# Side-chain choices in a minibinder against a Pseudomonas PAS domain-containing protein

The target was a PAS domain-containing protein from Pseudomonas.

Target sequence: MSHIDINELHWLLAVTQNIDVGIVVLDRDFRVMVWNTFMENRSGVTPYEATSKTFFELFPEVNQQWFSKKVENVVTLGTPAFTIWEQRPYLVRFKNYQPITGQEEFMYQNTTMFPLRATNNEINQICLVIYDVTDVATNRHQLQAALKQLSDSKPANG

Starting binder sequence: SMFLLIVLILLVIAHELKDPKTFRIIEELLEKFAREAGGEKARQARKLLKALRKEHKRVAAGEDDMTDEEFYAEAKAIVES

Predicted starting complex, target first:
């Protein structure tokens, strides 16, 4: 039985249903406990289906050893881990991802992993927050390409 | 309860999105908790409201250069002081 107040997880879910971010709560066996509307829409998987599965069953492309070590570090340190798209362009691939600009093969992501501390002071769940930063990444790449083109058209004559 | 943690998660979301609507949603939540909770929770909610409003001003002015990690650390330190 979870030592986390389930009502507090439900109001986190309720608040984030209208905010354009992915929310996933996992237990220490990586089973899904919370799966918000963003996750349903982008993955095509309902909360009912998701809560009967592990994170790795839902996203087989995720390296299990890497992700498990990331979770273990968060649990051991008791502090969140912040991953930005420049370091890792995405954590998961979304089946229903439809890029606004039409050219990207995946949704660029920032992610944050929070430890969830129960009343007995144990960390038995983590909360994964997923941000779509595709517009930011695309704009950055377009700017970089434009700056490179200007630099290449101004020969250094060395 | 994990009230503090959930509010910190919401604050980081607001910081990442930099969206006025998201700031307002979380502000209204904290205002409600400050009115209804009493005691230590109300005090923590008012401290977090101050941090949220300060960050909203930085974002609106285009002066926010904090990472989510730096903002999380600042918000957590305010509540724990």
């Amino acid at each position: 039985m979870s030592h986390i107040d389930i009502n507090e997880l439900h109001w986190l879910l309720a608040v984030t249903q209208n905010i354009d971010v992915g929310i996933v709560v996992l237990d220490r066996d990586f089973r899904v406990m919370v799966w918000n509307t963003f996750m349903e829409n982008r993955s095509g998987v309902t909360p009912y289906e998701a809560t009967s599965k592990t994170f790795f069953e839902l996203f087989p492309e995720v390296n299990q050893q890497w992700f498990s070590k990331k979770v273990e570090n968060v649990v051991t340190l008791g502090t969140p881990a912040f991953t930005i798209w420049e370091q890792r362009p995405y954590l998961v691939r979304f089946k229903n991802y439809q890029p606004i600009t039409g050219q990207e093969e995946f949704m660029y992501q920032n992610t944050t992993m929070f430890p969830l501390r129960a009343t007995n002071n144990e960390i038995n769940q983590i909360c994964l927050v997923i941000y779509d930063v595709t517009d930011v990444a695309t704009n950055r790449h377009q700017l970089q390409a434009a700056l490179k083109q200007l630099s290449d058209s101004k020969p250094a004559n060395g | 309860s994990m009230f503090l943690l959930i509010v910190l998660i919401l604050l980081v979301i607001a910081h990442e999105l930099k969206d006025p609507k998201t700031f307002r949603i979380i502000e209204e939540l904290l205002e409600k908790f400050a009115r209804e909770a009493g005691g230590e929770k109300a005090r923590q909610a008012r401290k977090l409201l101050k941090a949220l409003r300060k960050e909203h001003k930085r974002v609106a002015a285009g002066e926010d250069d904090m990472t989510d990690e730096e903002f999380y650390a600042e918000a957590k330190a305010i509540v724990e002081s």

All structures and effects on binding described here were computed, and none has been tested by experiment.

## 1. I9→R

In the starting design, the first parent, binder I9 in helix 1 lay against target F114 and C127. Arginine was predicted to destabilize the complex severely and was dropped. The variant could not be placed reliably on the target, probably because burying a charge in this nonpolar patch is costly.

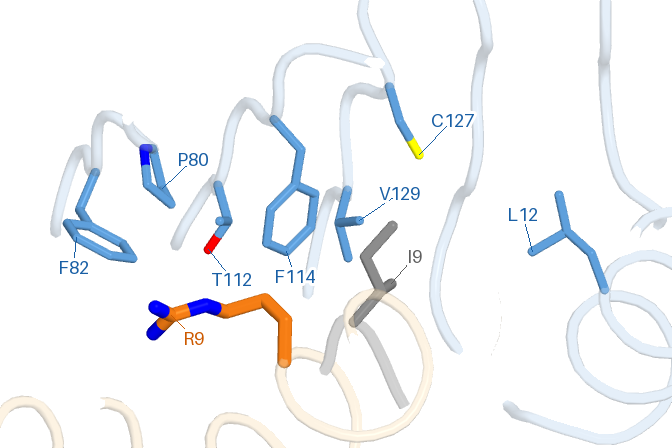
I9→R near target F114 and C127, with the old side chain gray, the new one orange and target residues blue. Throughout, dashed lines are the polar contacts of just the one model drawn; only those that persist from model to model count as bonds in the text.

## 2. I9→M

Methionine was next tried in place of the same isoleucine, facing target F114 and C127. Predicted binding hardly changed, so the parent was kept. M9 retained both contacts and added target V129, suggesting that the patch accepts a flexible hydrophobic chain as readily as a branched one.

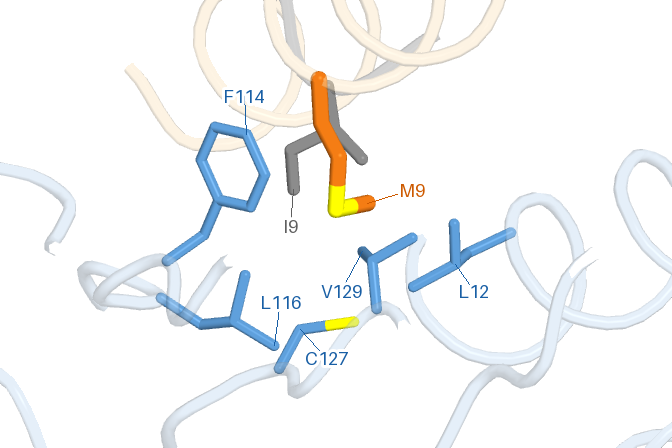
I9→M beside target F114, C127 and V129.

## 3. E16→M

Binder E16, farther along helix 1, formed a hydrogen bond to target N110 and rested against Y131. The methionine variant was expected to be a far weaker binder and was discarded. No dependable binding mode emerged, perhaps because methionine cannot reproduce the carboxylate's hydrogen bonding.

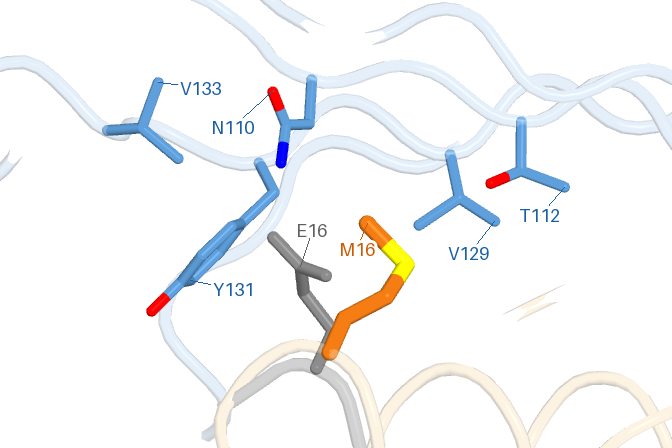
E16→M beside target N110 and Y131.

## 4. F33→K

Binder F33 in helix 2 touched target W11. Lysine was predicted to stabilize the complex, and this variant became the parent. K33 still met W11, while binder L17 gained contact with target Y131. Lysine may suit this spot by laying its hydrocarbon stem on the indole ring and leaving its charge in water.

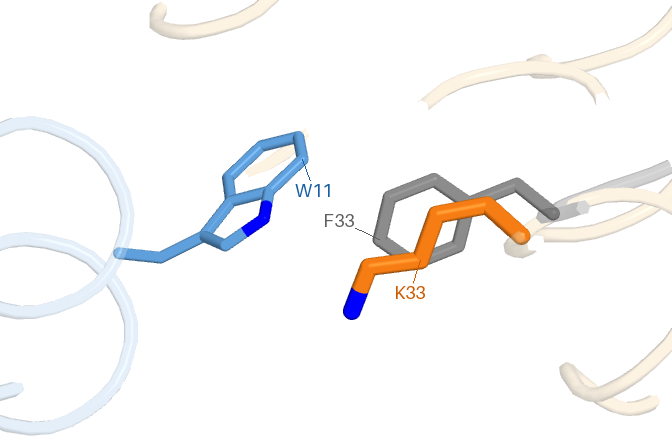
F33→K beside target W11.

## 5. M2→R

Near the start of helix 1, binder M2 contacted target D5, E8 and L116. Arginine was computed to be neutral and was not adopted. R2 formed a salt bridge with target D5 and a hydrogen bond to the backbone of target R117, and the binder's F3 backbone bonded to target E8. Desolvation and the lost L116 contact may have offset these gains.

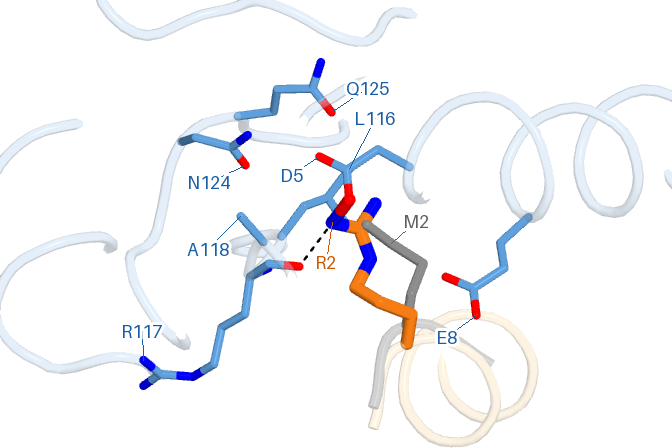
M2→R among target D5, E8, L116 and R117.

## 6. L10→V

Binder L10, midway along helix 1, sat against target V15. Valine was predicted to diminish binding, so leucine stayed. V10 touched target W11 and V15, but binder F3 lost target W11 and binder L17 lost target Y131. The shorter, β-branched residue may have altered how the helix was seated.

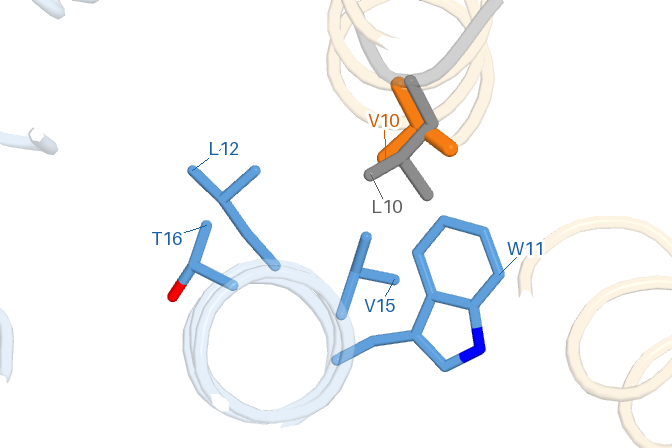
L10→V beside target W11 and V15.

## 7. L29→A

Binder L29 also met target V15, from helix 2. Alanine was predicted to boost binding and joined K33 in the new parent. A29 kept that contact, while binder F3, L5 and I26 gained target E8, F114 and I19, respectively, and binder L17 lost target Y131. A small, helix-favoring residue plausibly let both helices settle more comfortably on the target.

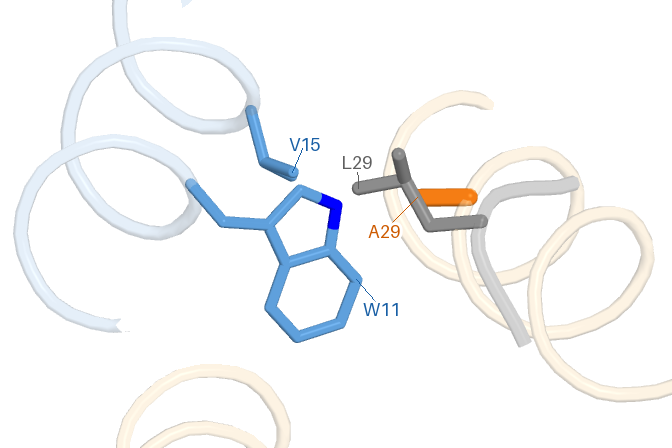
L29→A near target W11 and V15.

## 8. I6→W

Binder I6 in helix 1 lay among target E8, W11 and L12. Tryptophan left predicted binding about the same and was not retained. W6 exchanged target W11 for target L9 and L116, while binder M2 lost target D5 and E8. The ring apparently fitted by redistributing contacts.

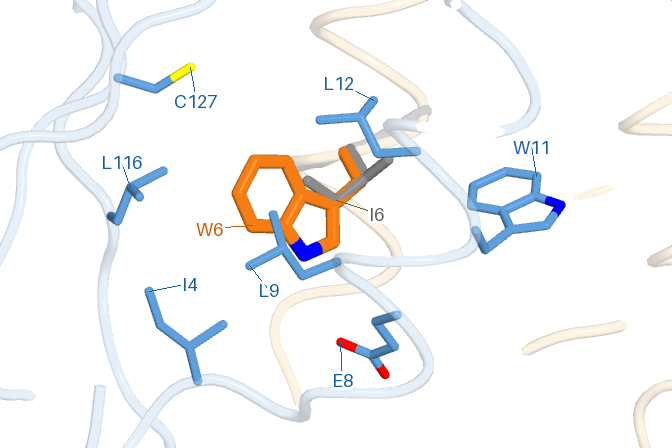
I6→W among target E8, L9, W11, L12 and L116.

## 9. I25→M

Binder I25 in helix 2 touched target I19. The methionine variant was expected to bind much like the parent, which it did not replace. M25 added target N18, but binder I9 lost target C127, possibly an even trade.

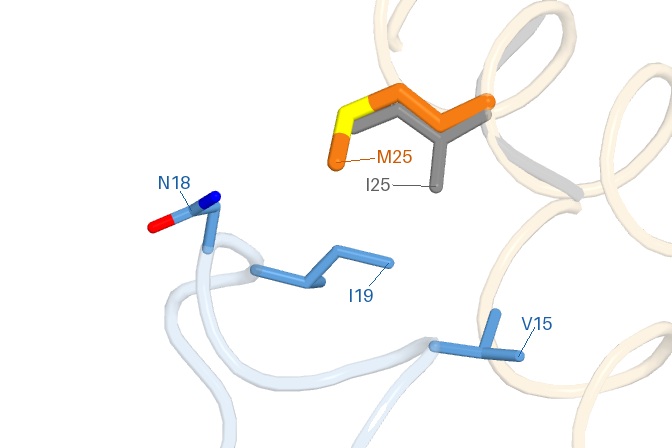
I25→M beside target N18 and I19.

## 10. I13→M

Binder I13 in helix 1 nestled against target V21, V129 and Y131. Methionine was computed to make little difference, and the parent stood. M13 kept these partners and also reached target T16 and I23, so isoleucine probably already supplied the hydrophobic burial that mattered.

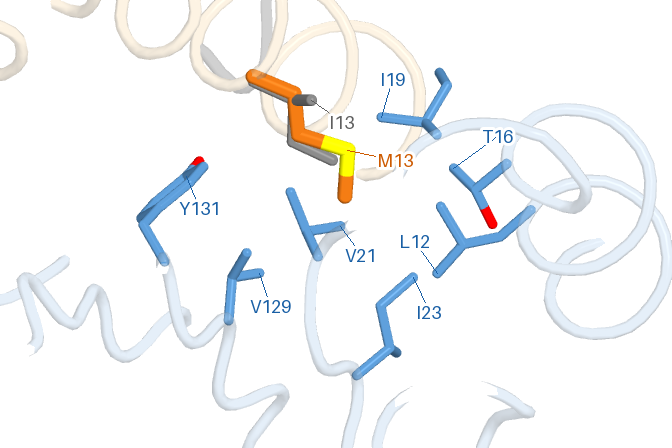
I13→M among target T16, V21, I23, V129 and Y131.

## 11. E16→I

Binder E16 still lay against target N110 and Y131, hydrogen bonding to the former. Isoleucine was computed to be unfavorable and was rejected. The binder adopted a different pose, in which I16 had no consistent partner. As with methionine, the missing polar group was a likely cause.

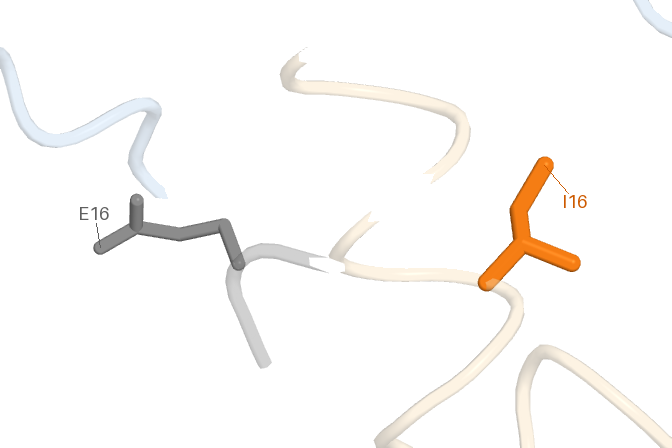
E16→I with the old binder laid onto the variant's pose and no target residue near enough to draw.

## 12. V12→M

Binder V12 in helix 1 leaned on target F114. Methionine had no appreciable effect on predicted binding, and valine remained. M12 also reached target F82, and binder L17 regained target Y131. There seemed to be room for a longer chain but little need for one.

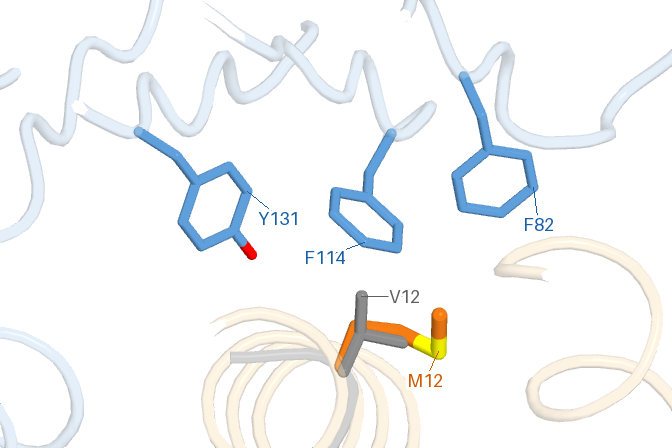
V12→M beside target F82 and F114.

## 13. F3→M

Binder F3 in helix 1 contacted target E8 and W11. The mutation was computed to be neutral and was set aside. M3 kept only E8, whose salt bridge passed from binder K41 to K33, and binder L5 lost target F114. An aromatic ring thus appeared dispensable here.

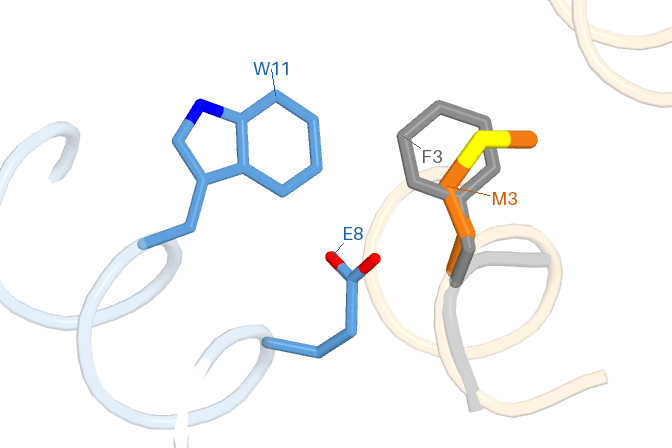
F3→M beside target E8 and W11.

## 14. K41→R

Binder K41 in helix 3 formed a salt bridge with target E8. Arginine was predicted to leave the complex about as stable, so lysine was kept. R41 paired with both target D5 and E8, but competition from water may have made the extra pairing worth little.

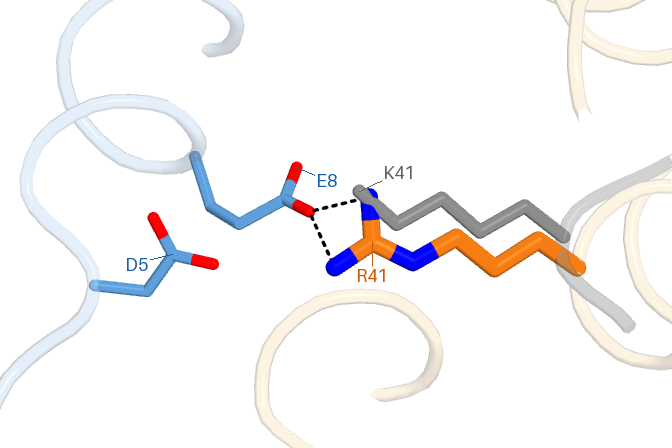
K41→R beside target D5 and E8.

## 15. I13→H

Histidine replaced binder I13 at its contact with target V21, V129 and Y131. This was predicted to diminish binding sharply, and the parent was retained. H13 kept Y131 and formed a hydrogen bond to target T112, but lost both valines. The polar bond presumably could not repay the lost hydrophobic packing.

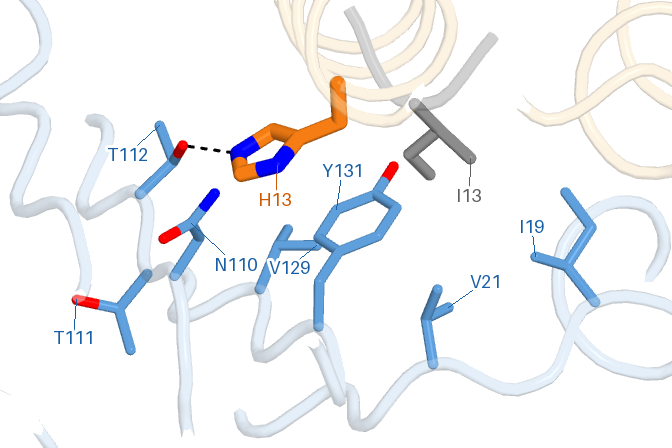
I13→H among target V21, T112, V129 and Y131.

## 16. I13→P

The same isoleucine, against target V21, V129 and Y131, was then changed to proline. The variant was expected to be a much weaker binder and was dropped. Its position on the target was uncertain. Proline lacks a backbone amide hydrogen and probably distorted helix 1.

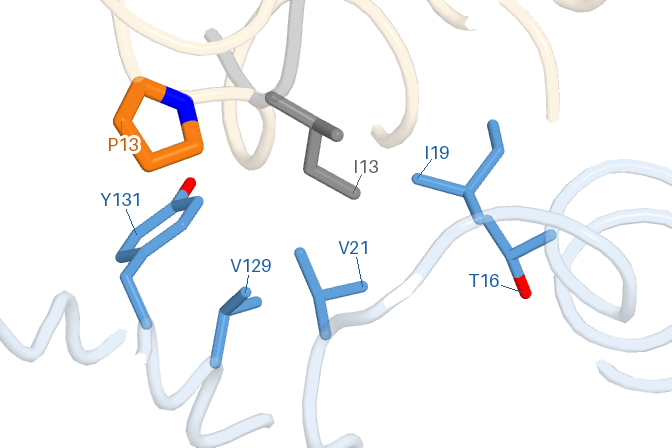
I13→P laid onto the parent's pose, near target V21, V129 and Y131.

## 17. I9→K

Lysine took the place of binder I9 against target F114 and C127. It was computed to be highly unfavorable and was discarded. As with arginine, no credible bound arrangement was found, reinforcing the inference that this patch excludes positive charge.

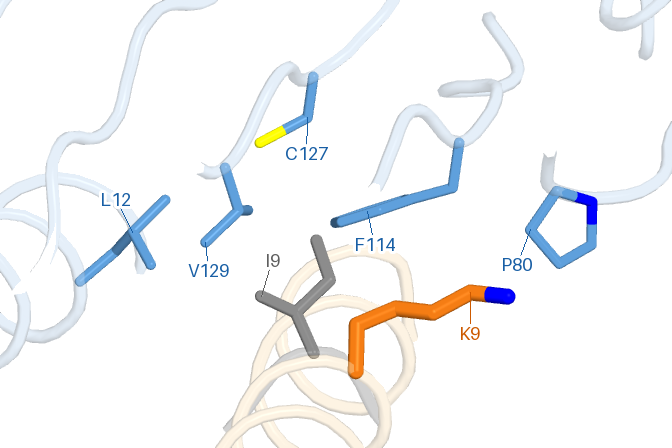
I9→K near target F114, C127 and V129.

## 18. V7→L

Binder V7 in helix 1 touched target W11. The leucine variant was expected to bind about equally well and was not carried forward. L7 held the same contact, and binder L17 picked up target Y131. Either aliphatic residue seemed adequate beside the indole.

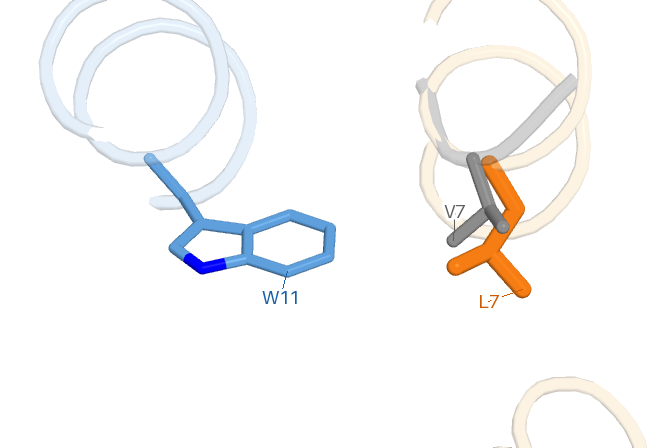
V7→L beside target W11.

## 19. I9→L

Binder I9, against target F114 and C127, was changed to its isomer leucine. Predicted binding was essentially unaltered, and isoleucine stayed. The leucine added target V129, and binder M2 formed a backbone hydrogen bond with target R117, while some nearby packing was lost. Hydrophobic character appeared to matter more here than exact shape.

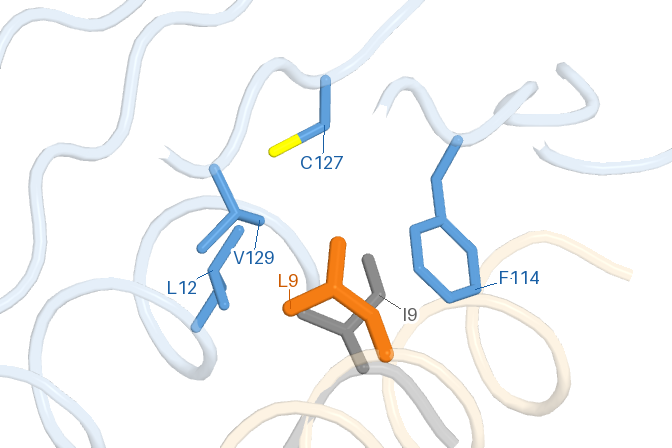
I9→L beside target F114, C127 and V129.

## The final design and what the target favors

The best design carried F33→K/L29→A and was expected to be a far stronger binder than the start.

Final binder sequence: SMFLLIVLILLVIAHELKDPKTFRIIEEALEKKAREAGGEKARQARKLLKALRKEHKRVAAGEDDMTDEEFYAEAKAIVES

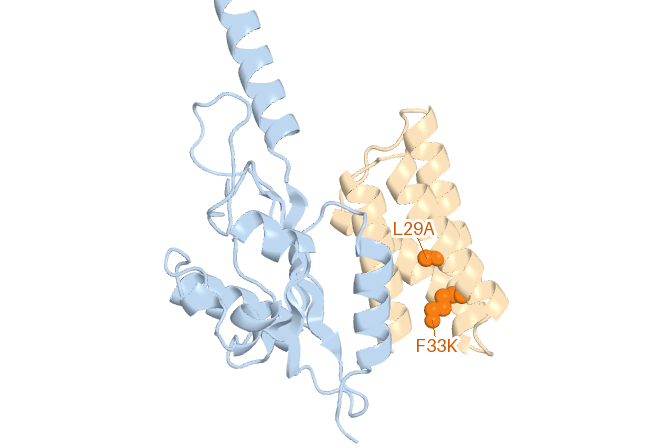
The final complex, with the target pale blue, the binder pale orange and the side chains from F33→K/L29→A as orange spheres.

The predictions favor a binder whose first helix presents a hydrophobic face with a polar anchor at one end. Binder position 9 suits isoleucine, leucine or methionine against target F114 and C127, and position 13 suits isoleucine or methionine against target V21, V129 and Y131. Leucine is preferred to valine at position 10, and glutamate at 16 supplies the hydrogen bond to target N110. On helix 2, the models favor alanine at 29 beside target V15 and lysine at 33 beside target W11.

The predictions argue against positive charge at binder position 9, histidine or proline at 13, and nonpolar replacements at 16. Positions 2, 3, 6, 7, 12, 25 and 41 each tolerated the mutation tried, but added bulk or salt bridges there brought no clear gain in predicted binding.